# Side-chain replacements in a nanobody against a ChrR-like cupin

The starting design is a 115-residue nanobody (VHH), modelled against a patch of strands and loops on a ChrR-like cupin domain-containing protein from Pseudomonadota. All structures and binding effects described here are computed predictions rather than measurements.

Target sequence: MFKTALKAISAAALIALSTAAFAGGDEDHMTQLKDIEWTQFGNTPLHLSVLWGDRETGPYGMYLKIPGGFHVVEHGHTNTYYAVTIQGQWEHTRAGKKEVLPVGSFVMQPGEEFHDDACVGPKDCILLVVQNGKGDVLLPQ

Starting nanobody: QVQLQESGGGLVQAGGSLRLSCAASGSNLSSAQVTWYRQAPGKQREWVATMTYNGKKIYASSVEGRFTLSRDNAKNTVYLQMNSLKPEDTAVYYCNLFYEGALYWGQGTQVTVSS

Modelled complex:
């Protein structure tokens, strides 16, 4: 009778600890914009945060931050990107057409096509950028 | 023709100050993007600070709080005030201009910070 009661109490305590241990598994997949950790992009004032995948090796998604008033010189990428304006007024120029792209705007930018970008106005621009391959920068010859 | 001339470099003790100048001709700096880069021997060129075409000032984390950009439109000149200098700030400092779709570079000015 005494030994059976002790085993029952011990089993209940272990079950309760196991249940509590499963409660906090998924917060690292949800991040508020204010909590994004920015990394400088190469030798530029641009910053990025990779949200999934690995930009160096394959498909990825990221936030890209362009400082307000900053012009990005003409460039291209090997892979097509898909982008949405999250913050600010993104100016995108491709195929001779310049567009100002407020929050919610979408761009599909074909790979290997040269384009340029700016963030117009004083507020920084934030883009969600998705590529189905690794990221790079191509410069005109 | 656009030309850039950096000046104001020199030898200074750690903790000291220097002011670099980037003077432009053949362009209008009030509508240009001006960037300071630096390059230490054997290292890649490093971004330091940018003044955007609308006057926003952006600094690398290694210099923020110590370096300050300003512009004098009458002199067509951008300044980099460098305070609290450290030996690791030793480099050739280059002014870069993005103007009317093209990039222009100065010849550089040497900054040497002794310990």
């Amino acid at each position: 009778m005494f030994k059976t009661a002790l085993k029952a109490i011990s089993a209940a305590a272990l079950i309760a600890l196991s249940t509590a241990a499963f409660a906090g598994g998924d917060e690292d997949h949800m991040t508020q914009l204010k909590d994004i950790e920015w990394t400088q992009f190469g030798n530029t004032p641009l910053h990025l945060s990779v949200l999934w995948g690995d930009r160096e090796t394959g498909p990825y998604g990221m936030y890209l931050k362009i400082p307000g008033g900053f012009h990005v010189v003409e460039h291209g990428h090997t892979n097509t990107y898909y982008a949405v304006t999250i913050q600010g007024q993104w100016e995108h120029t491709r195929a001779g057409k310049k567009e100002v792209l407020p929050v919610g705007s979408f761009v599909m930018q074909p790979g290997e096509e040269f384009h340029d970008d700016a963030c117009v106005g004083p507020k920084d621009c934030i883009l969600l950028v998705v590529q189905n391959g690794k990221g790079d920068v191509l410069l005109p010859q | 023709q656009v030309q850039l001339q950096e000046s104001g470099g020199g030898l200074v003790q750690a903790g000291g100050s220097l002011r670099l100048s980037c003077a432009a001709s053949g362009s209008n700096l009030s509508s240009a993007q001006v960037t300071w880069y630096r390059q230490a021997p054997g290292k890649q060129r490093e971004w330091v600070a940018t003044m955007t075409y609308n006057g926003k000032k952006i600094y690398a984390s290694s210099v923020e709080g110590r370096f300050t950009l300003s512009r004098d439109n009458a002199k067509n000149t951008v300044y980099l005030q460098m305070n609290s200098l450290k030996p690791e700030d030793t480099a050739v400092y280059y002014c870069n201009l993005f103007y009317e779709g093209a990039l222009y570079w100065g010849q550089g000015t040497q900054v040497t910070v002794s310990s």

Both chains are numbered sequentially, without an antibody numbering scheme. The nanobody's framework residues Arg45 and Trp47 form backbone hydrogen bonds to target Asn43, and Trp47 lies against target Gln40, Asn43, Thr44 and Pro45. Of the three binding loops, CDR1 places Gln33 at target Phe70 and His71, while CDR3 covers target His71 and Val73 with Phe98 and Leu103. CDR2 runs along the target's Pro67–His71 stretch and also reaches its Pro45, Gly121 and Asp124. Each round modifies the current lead, which is initially this design.

(1) Thr50Phe, in CDR2, ranks far worse than the starting design. The threonine rests against target Phe70, whereas the variant cannot be placed reliably on the target. There is probably too little room here for an aromatic ring.

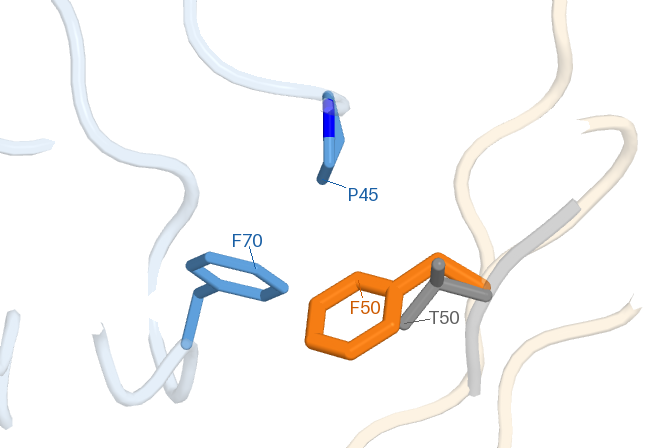
Thr50Phe overlaid on the earlier pose beside target Pro45 and Phe70, with the old side chain gray, the new one orange and target residues blue. Dashes in these pictures mark polar contacts in a single prediction; the description keeps to bonds found in a majority of the models.

(2) Tyr53Trp, also in CDR2, is predicted to be deleterious. Tyrosine lies against target Gly69 and His71, but with tryptophan no dependable binding mode emerges. The larger indole may fit this surface poorly.

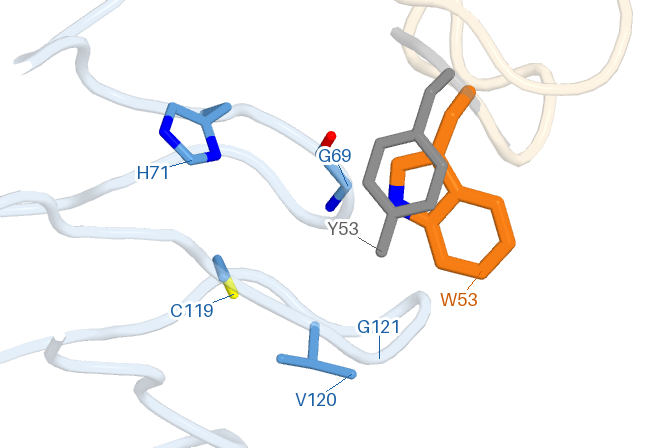
Tyr53Trp with target Gly69, His71 and Cys119 to Gly121.

(3) Gln33Lys/Asn54Gln, spanning CDR1 and CDR2, ranks far worse. In the current lead, Gln33 touches target Phe70 and hydrogen-bonds to the backbone of target His71, while Asn54 bonds to the backbone of target Gly121. The variant's placement is uncertain. Such bonds depend on side-chain length and geometry, so either replacement could be responsible.

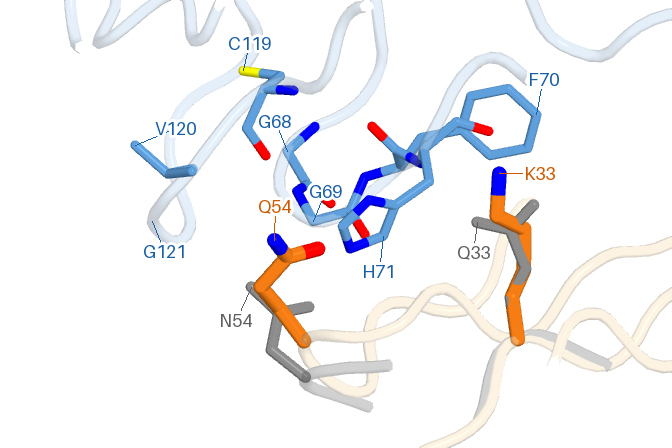
Gln33Lys/Asn54Gln overlaid on the earlier pose, near target Phe70, His71 and Gly121.

(4) Tyr53Asn is predicted to be neutral and is not retained. The ring's packing against target Gly69 and His71 dwindles to a glancing contact with Gly69, and binder Trp47 loses its backbone bond to target Asn43. The tyrosine's contacts therefore appear dispensable.

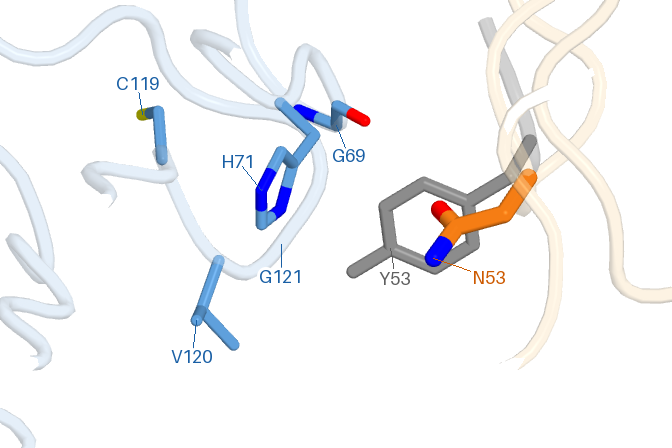
Tyr53Asn beside target Gly69, His71 and Cys119 to Gly121.

(5) Phe98Ile, in CDR3, leaves the ranking about level, and the current lead stands. Isoleucine meets target His71 and Val73 as phenylalanine does, suggesting that nonpolar bulk suffices without aromaticity. Elsewhere, binder Gln33 gains packing against target His71, while binder Trp47 loses its contact with target Gln40 and its bond to Asn43.

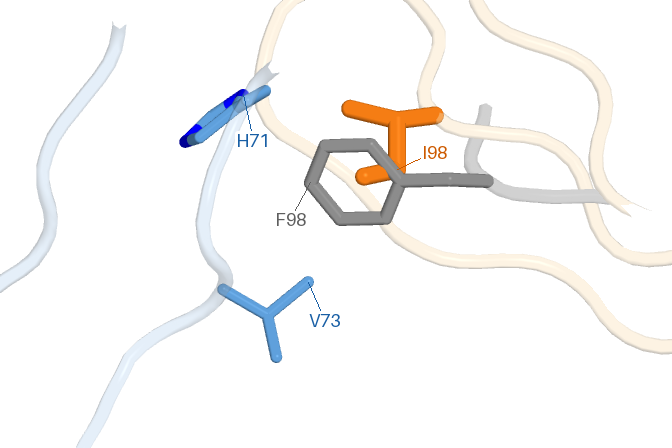
Phe98Ile with target His71 and Val73.

(6) The CDR2 pair Tyr53Gln/Ile58Thr is predicted to be strongly deleterious. Before the change, Tyr53 meets target Gly69 and His71, and Ile58 sits against target Pro45 and Pro67; afterwards, there is no trustworthy model of the complex. Since position 53 tolerates asparagine, a smaller, more polar residue at the prolines is a plausible cause, although this round does not separate the two replacements.

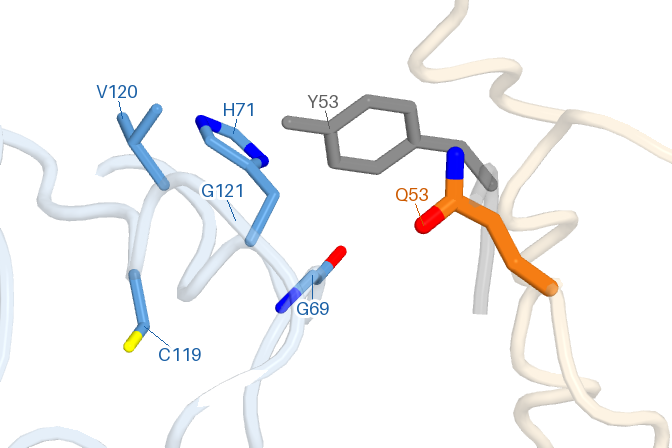
Tyr53Gln near target Gly69, His71 and Cys119 to Gly121.

(7) With Gln33Trp, the design ranks far worse. Glutamine both packs against target Phe70 and bonds to the backbone of target His71, and the tryptophan variant finds no convincing orientation. A bulky, rigid ring probably cannot reproduce that arrangement.

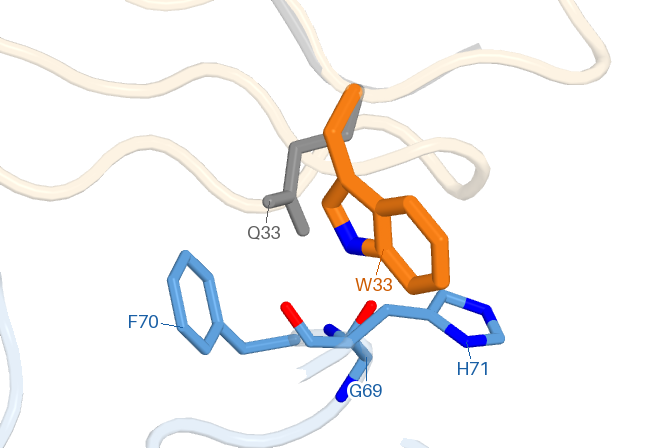
Gln33Trp overlaid on the earlier pose, with target Gly69, Phe70 and His71.

(8) Lys56Arg/Ile58Leu, in CDR2, ranks better and becomes the current lead. Arginine keeps lysine's salt bridge to target Asp124 and adds a hydrogen bond to the backbone of target Gly68, while leucine preserves the packing against target Pro45 and Pro67. Binder Trp47 and Tyr53 lose contact with target Gln40 and His71, respectively, and binder Asn54 loses its bond to target Gly121. Arginine's branched head, able to serve several acceptors, may explain the gain, but leucine could also contribute.

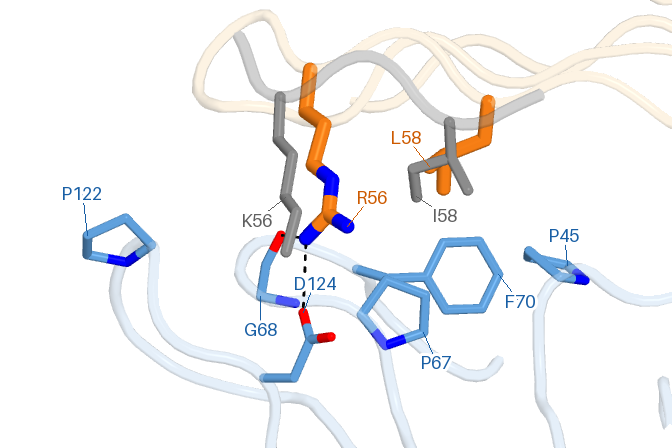
Lys56Arg/Ile58Leu with target Pro45, Pro67, Gly68 and Asp124.

(9) Thr52Asn/Leu103Val, in CDR2 and CDR3, ranks far below the new lead. Thr52 ordinarily fits against target Gly69 and Phe70, and Leu103 against target Val73. With both replaced, the nanobody's position is too doubtful to show which change matters.

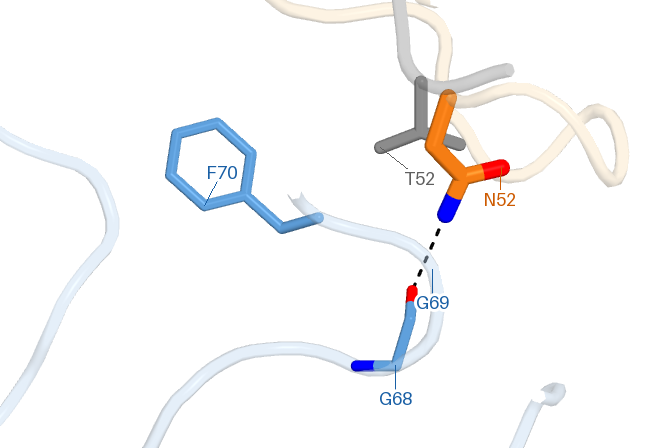
Thr52Asn beside target Gly68, Gly69 and Phe70.

(10) Arg56Lys/Leu103Val is predicted to be deleterious. Lysine retains the salt bridge to target Asp124 but gives up the bond to target Gly68, and the shorter valine only grazes target Val73. Either loss could account for the decline. Because the complex survives with valine here, Thr52Asn probably contributes to the larger drop in round 9.

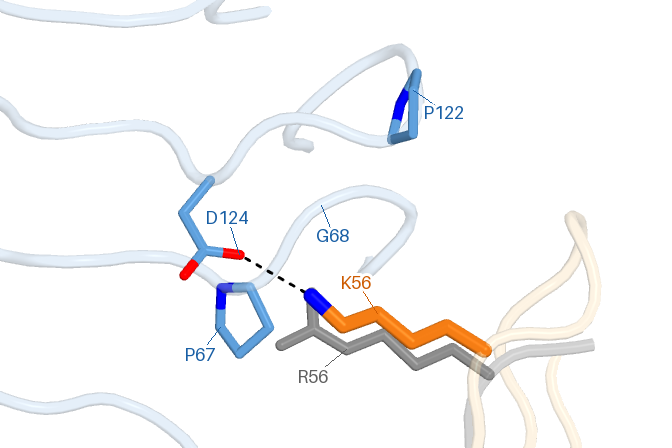
Arg56Lys with target Pro67, Gly68, Pro122 and Asp124.

(11) Thr52Glu ranks far worse. Threonine's fit against target Gly69 and Phe70 gives way to a complex that cannot be modelled with confidence. A longer, charged side chain is probably hard to accommodate against backbone and a nonpolar ring.

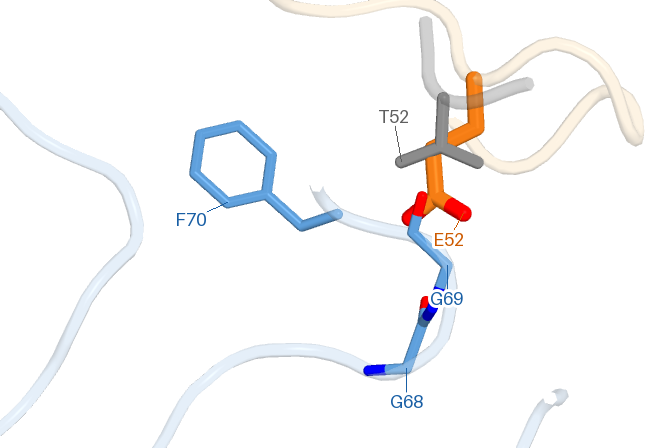
Thr52Glu overlaid on the earlier pose, with target Gly68, Gly69 and Phe70.

(12) Asn54Ile is predicted to be beneficial and is carried forward. Without its hydrogen bond since round 8, the asparagine merely brushes target Gly68, Gly69, Gly121 and Pro122. Isoleucine packs against the last three, plausibly because a nonpolar side chain suits this glycine- and proline-rich surface. Binder Trp47 and Tyr53 also regain their respective contacts with target Gln40 and His71.

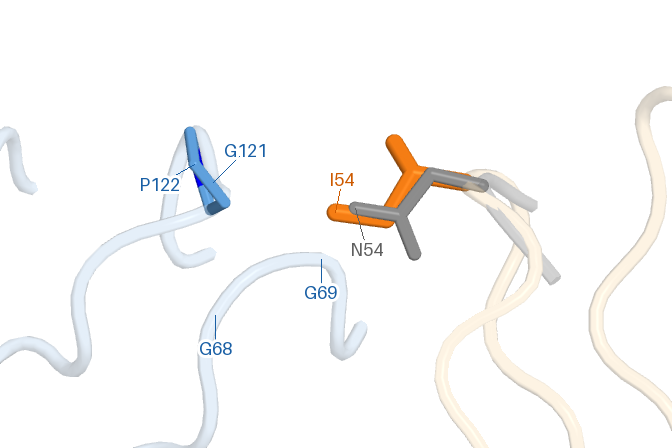
Asn54Ile among target Gly68, Gly69, Gly121 and Pro122.

(13) Tyr53Arg ranks better and joins the current lead. Packing against target Gly69 and His71 is exchanged for a salt bridge to target Glu91, while binder Trp47 again loses touch with target Gln40. The likely advantage is reach combined with positive charge, which tyrosine, tryptophan, asparagine and glutamine do not offer.

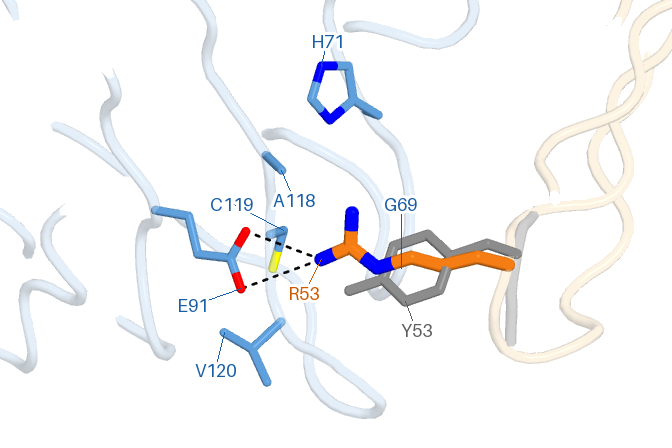
Tyr53Arg with target Gly69, His71, Glu91 and Ala118 to Val120.

(14) Leu29Ala, in CDR1, is predicted to be neutral and is not adopted. Neither side chain engages the target consistently, which fits the unchanged ranking.

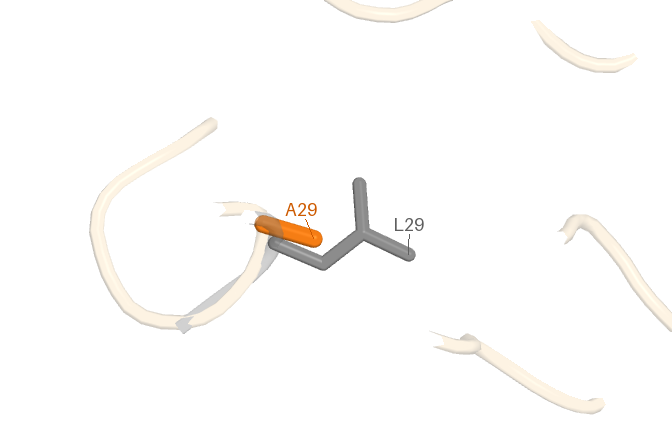
Leu29Ala, with no target residue near enough to be drawn.

(15) Ala102Lys, in CDR3, ranks about the same, so alanine stays. Neither residue holds a stable contact with the target, and the added charge apparently finds no partner.

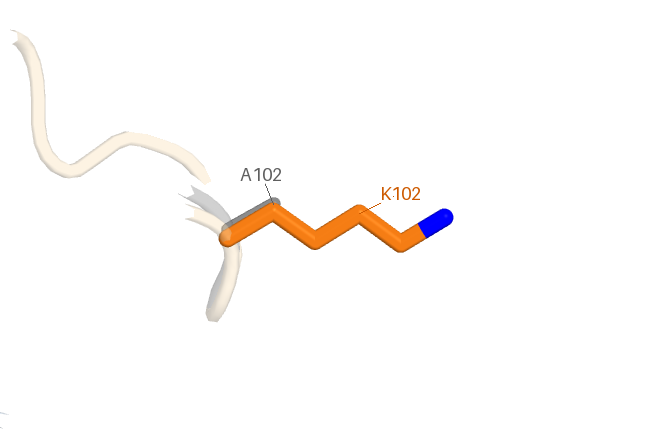
Ala102Lys, with no target residue within drawing distance.

(16) With Ile54Val, the design ranks worse. Isoleucine in the current lead touches target Gly69 and Pro122, whereas valine reaches only Gly69. Both are nonpolar and β-branched, so isoleucine's extra carbon appears to matter.

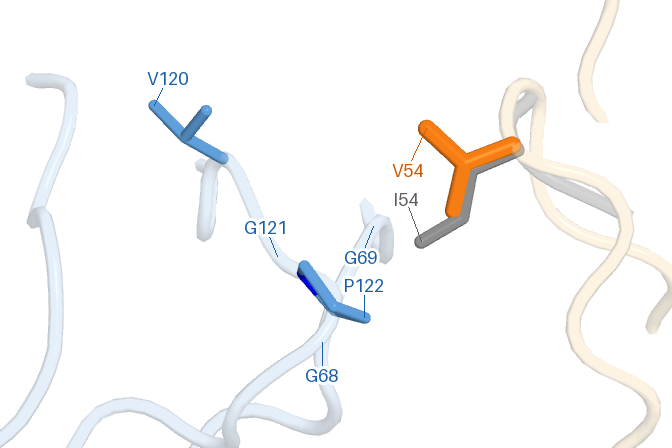
Ile54Val near target Gly68, Gly69, Gly121 and Pro122.

(17) Leu58Lys/Phe98Leu is predicted to be strongly deleterious. Lysine keeps contact with target Pro67 but loses Pro45, while Leu98 preserves the packing against target His71 and Val73. New packing of binder Ile54 against target Gly68 and a bond from binder Arg56 to the backbone of target Pro122 do not compensate. Since position 98 tolerates isoleucine, charge beside the prolines is the likelier cause, though it is not tested alone.

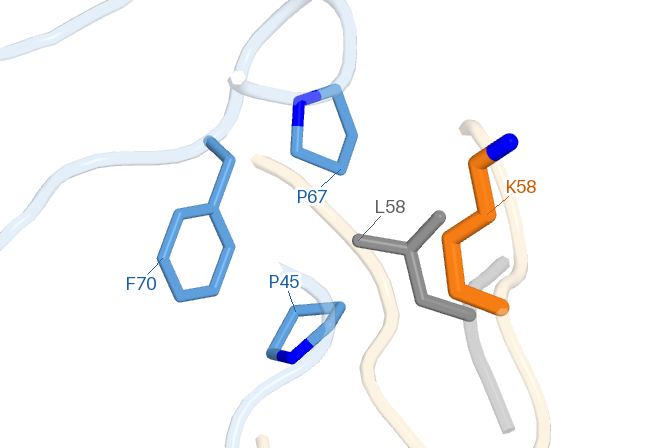
Leu58Lys with target Pro45, Pro67 and Phe70.

The best design overall is the lead from round 13, Tyr53Arg/Asn54Ile/Lys56Arg/Ile58Leu, with every replacement in CDR2. It ranks far better than the start, and its interface is predicted with confidence.

Final nanobody: QVQLQESGGGLVQAGGSLRLSCAASGSNLSSAQVTWYRQAPGKQREWVATMTRIGRKLYASSVEGRFTLSRDNAKNTVYLQMNSLKPEDTAVYYCNLFYEGALYWGQGTQVTVSS

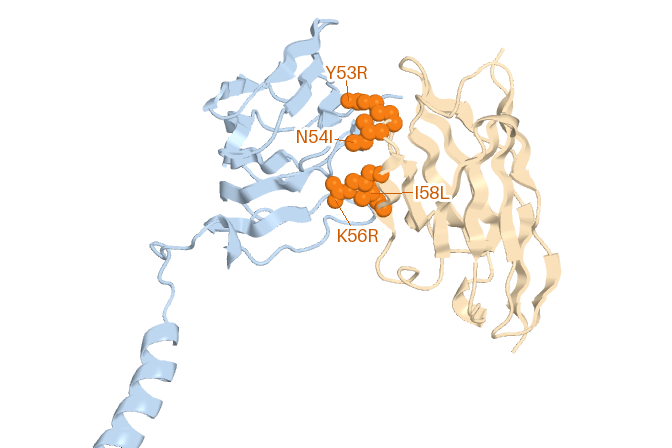
The final complex, with the target pale blue, the binder pale orange and side chains that differ from the start as orange spheres.

Against this target, the predictions favor a CDR2 that matches acidic residues with positive charge and prolines with aliphatic side chains. Binder Arg53 and Arg56 pair with target Glu91 and Asp124, respectively, Ile54 covers target Gly69 and Pro122, and Leu58 covers target Pro45 and Pro67. The benefit of Arg56 and Leu58 is seen only jointly, and the arginine's bond to target Gly68 is absent from the final model.

The predictions also favor keeping binder Gln33 at the backbone of target His71, the compact Thr50 and Thr52 against target Phe70, and nonpolar residues at binder positions 98 and 103 over target Val73. Framework Arg45 and Trp47 hold the target's Asn43 loop, although no alternatives are tested there. In the binder, the predictions argue against large rings at 33 and 50, tryptophan at 53, glutamate at 52 and shortening Ile54. Paired replacements add more tentative warnings against asparagine at 52, a polar or charged residue at 58 and a shorter side chain at 103.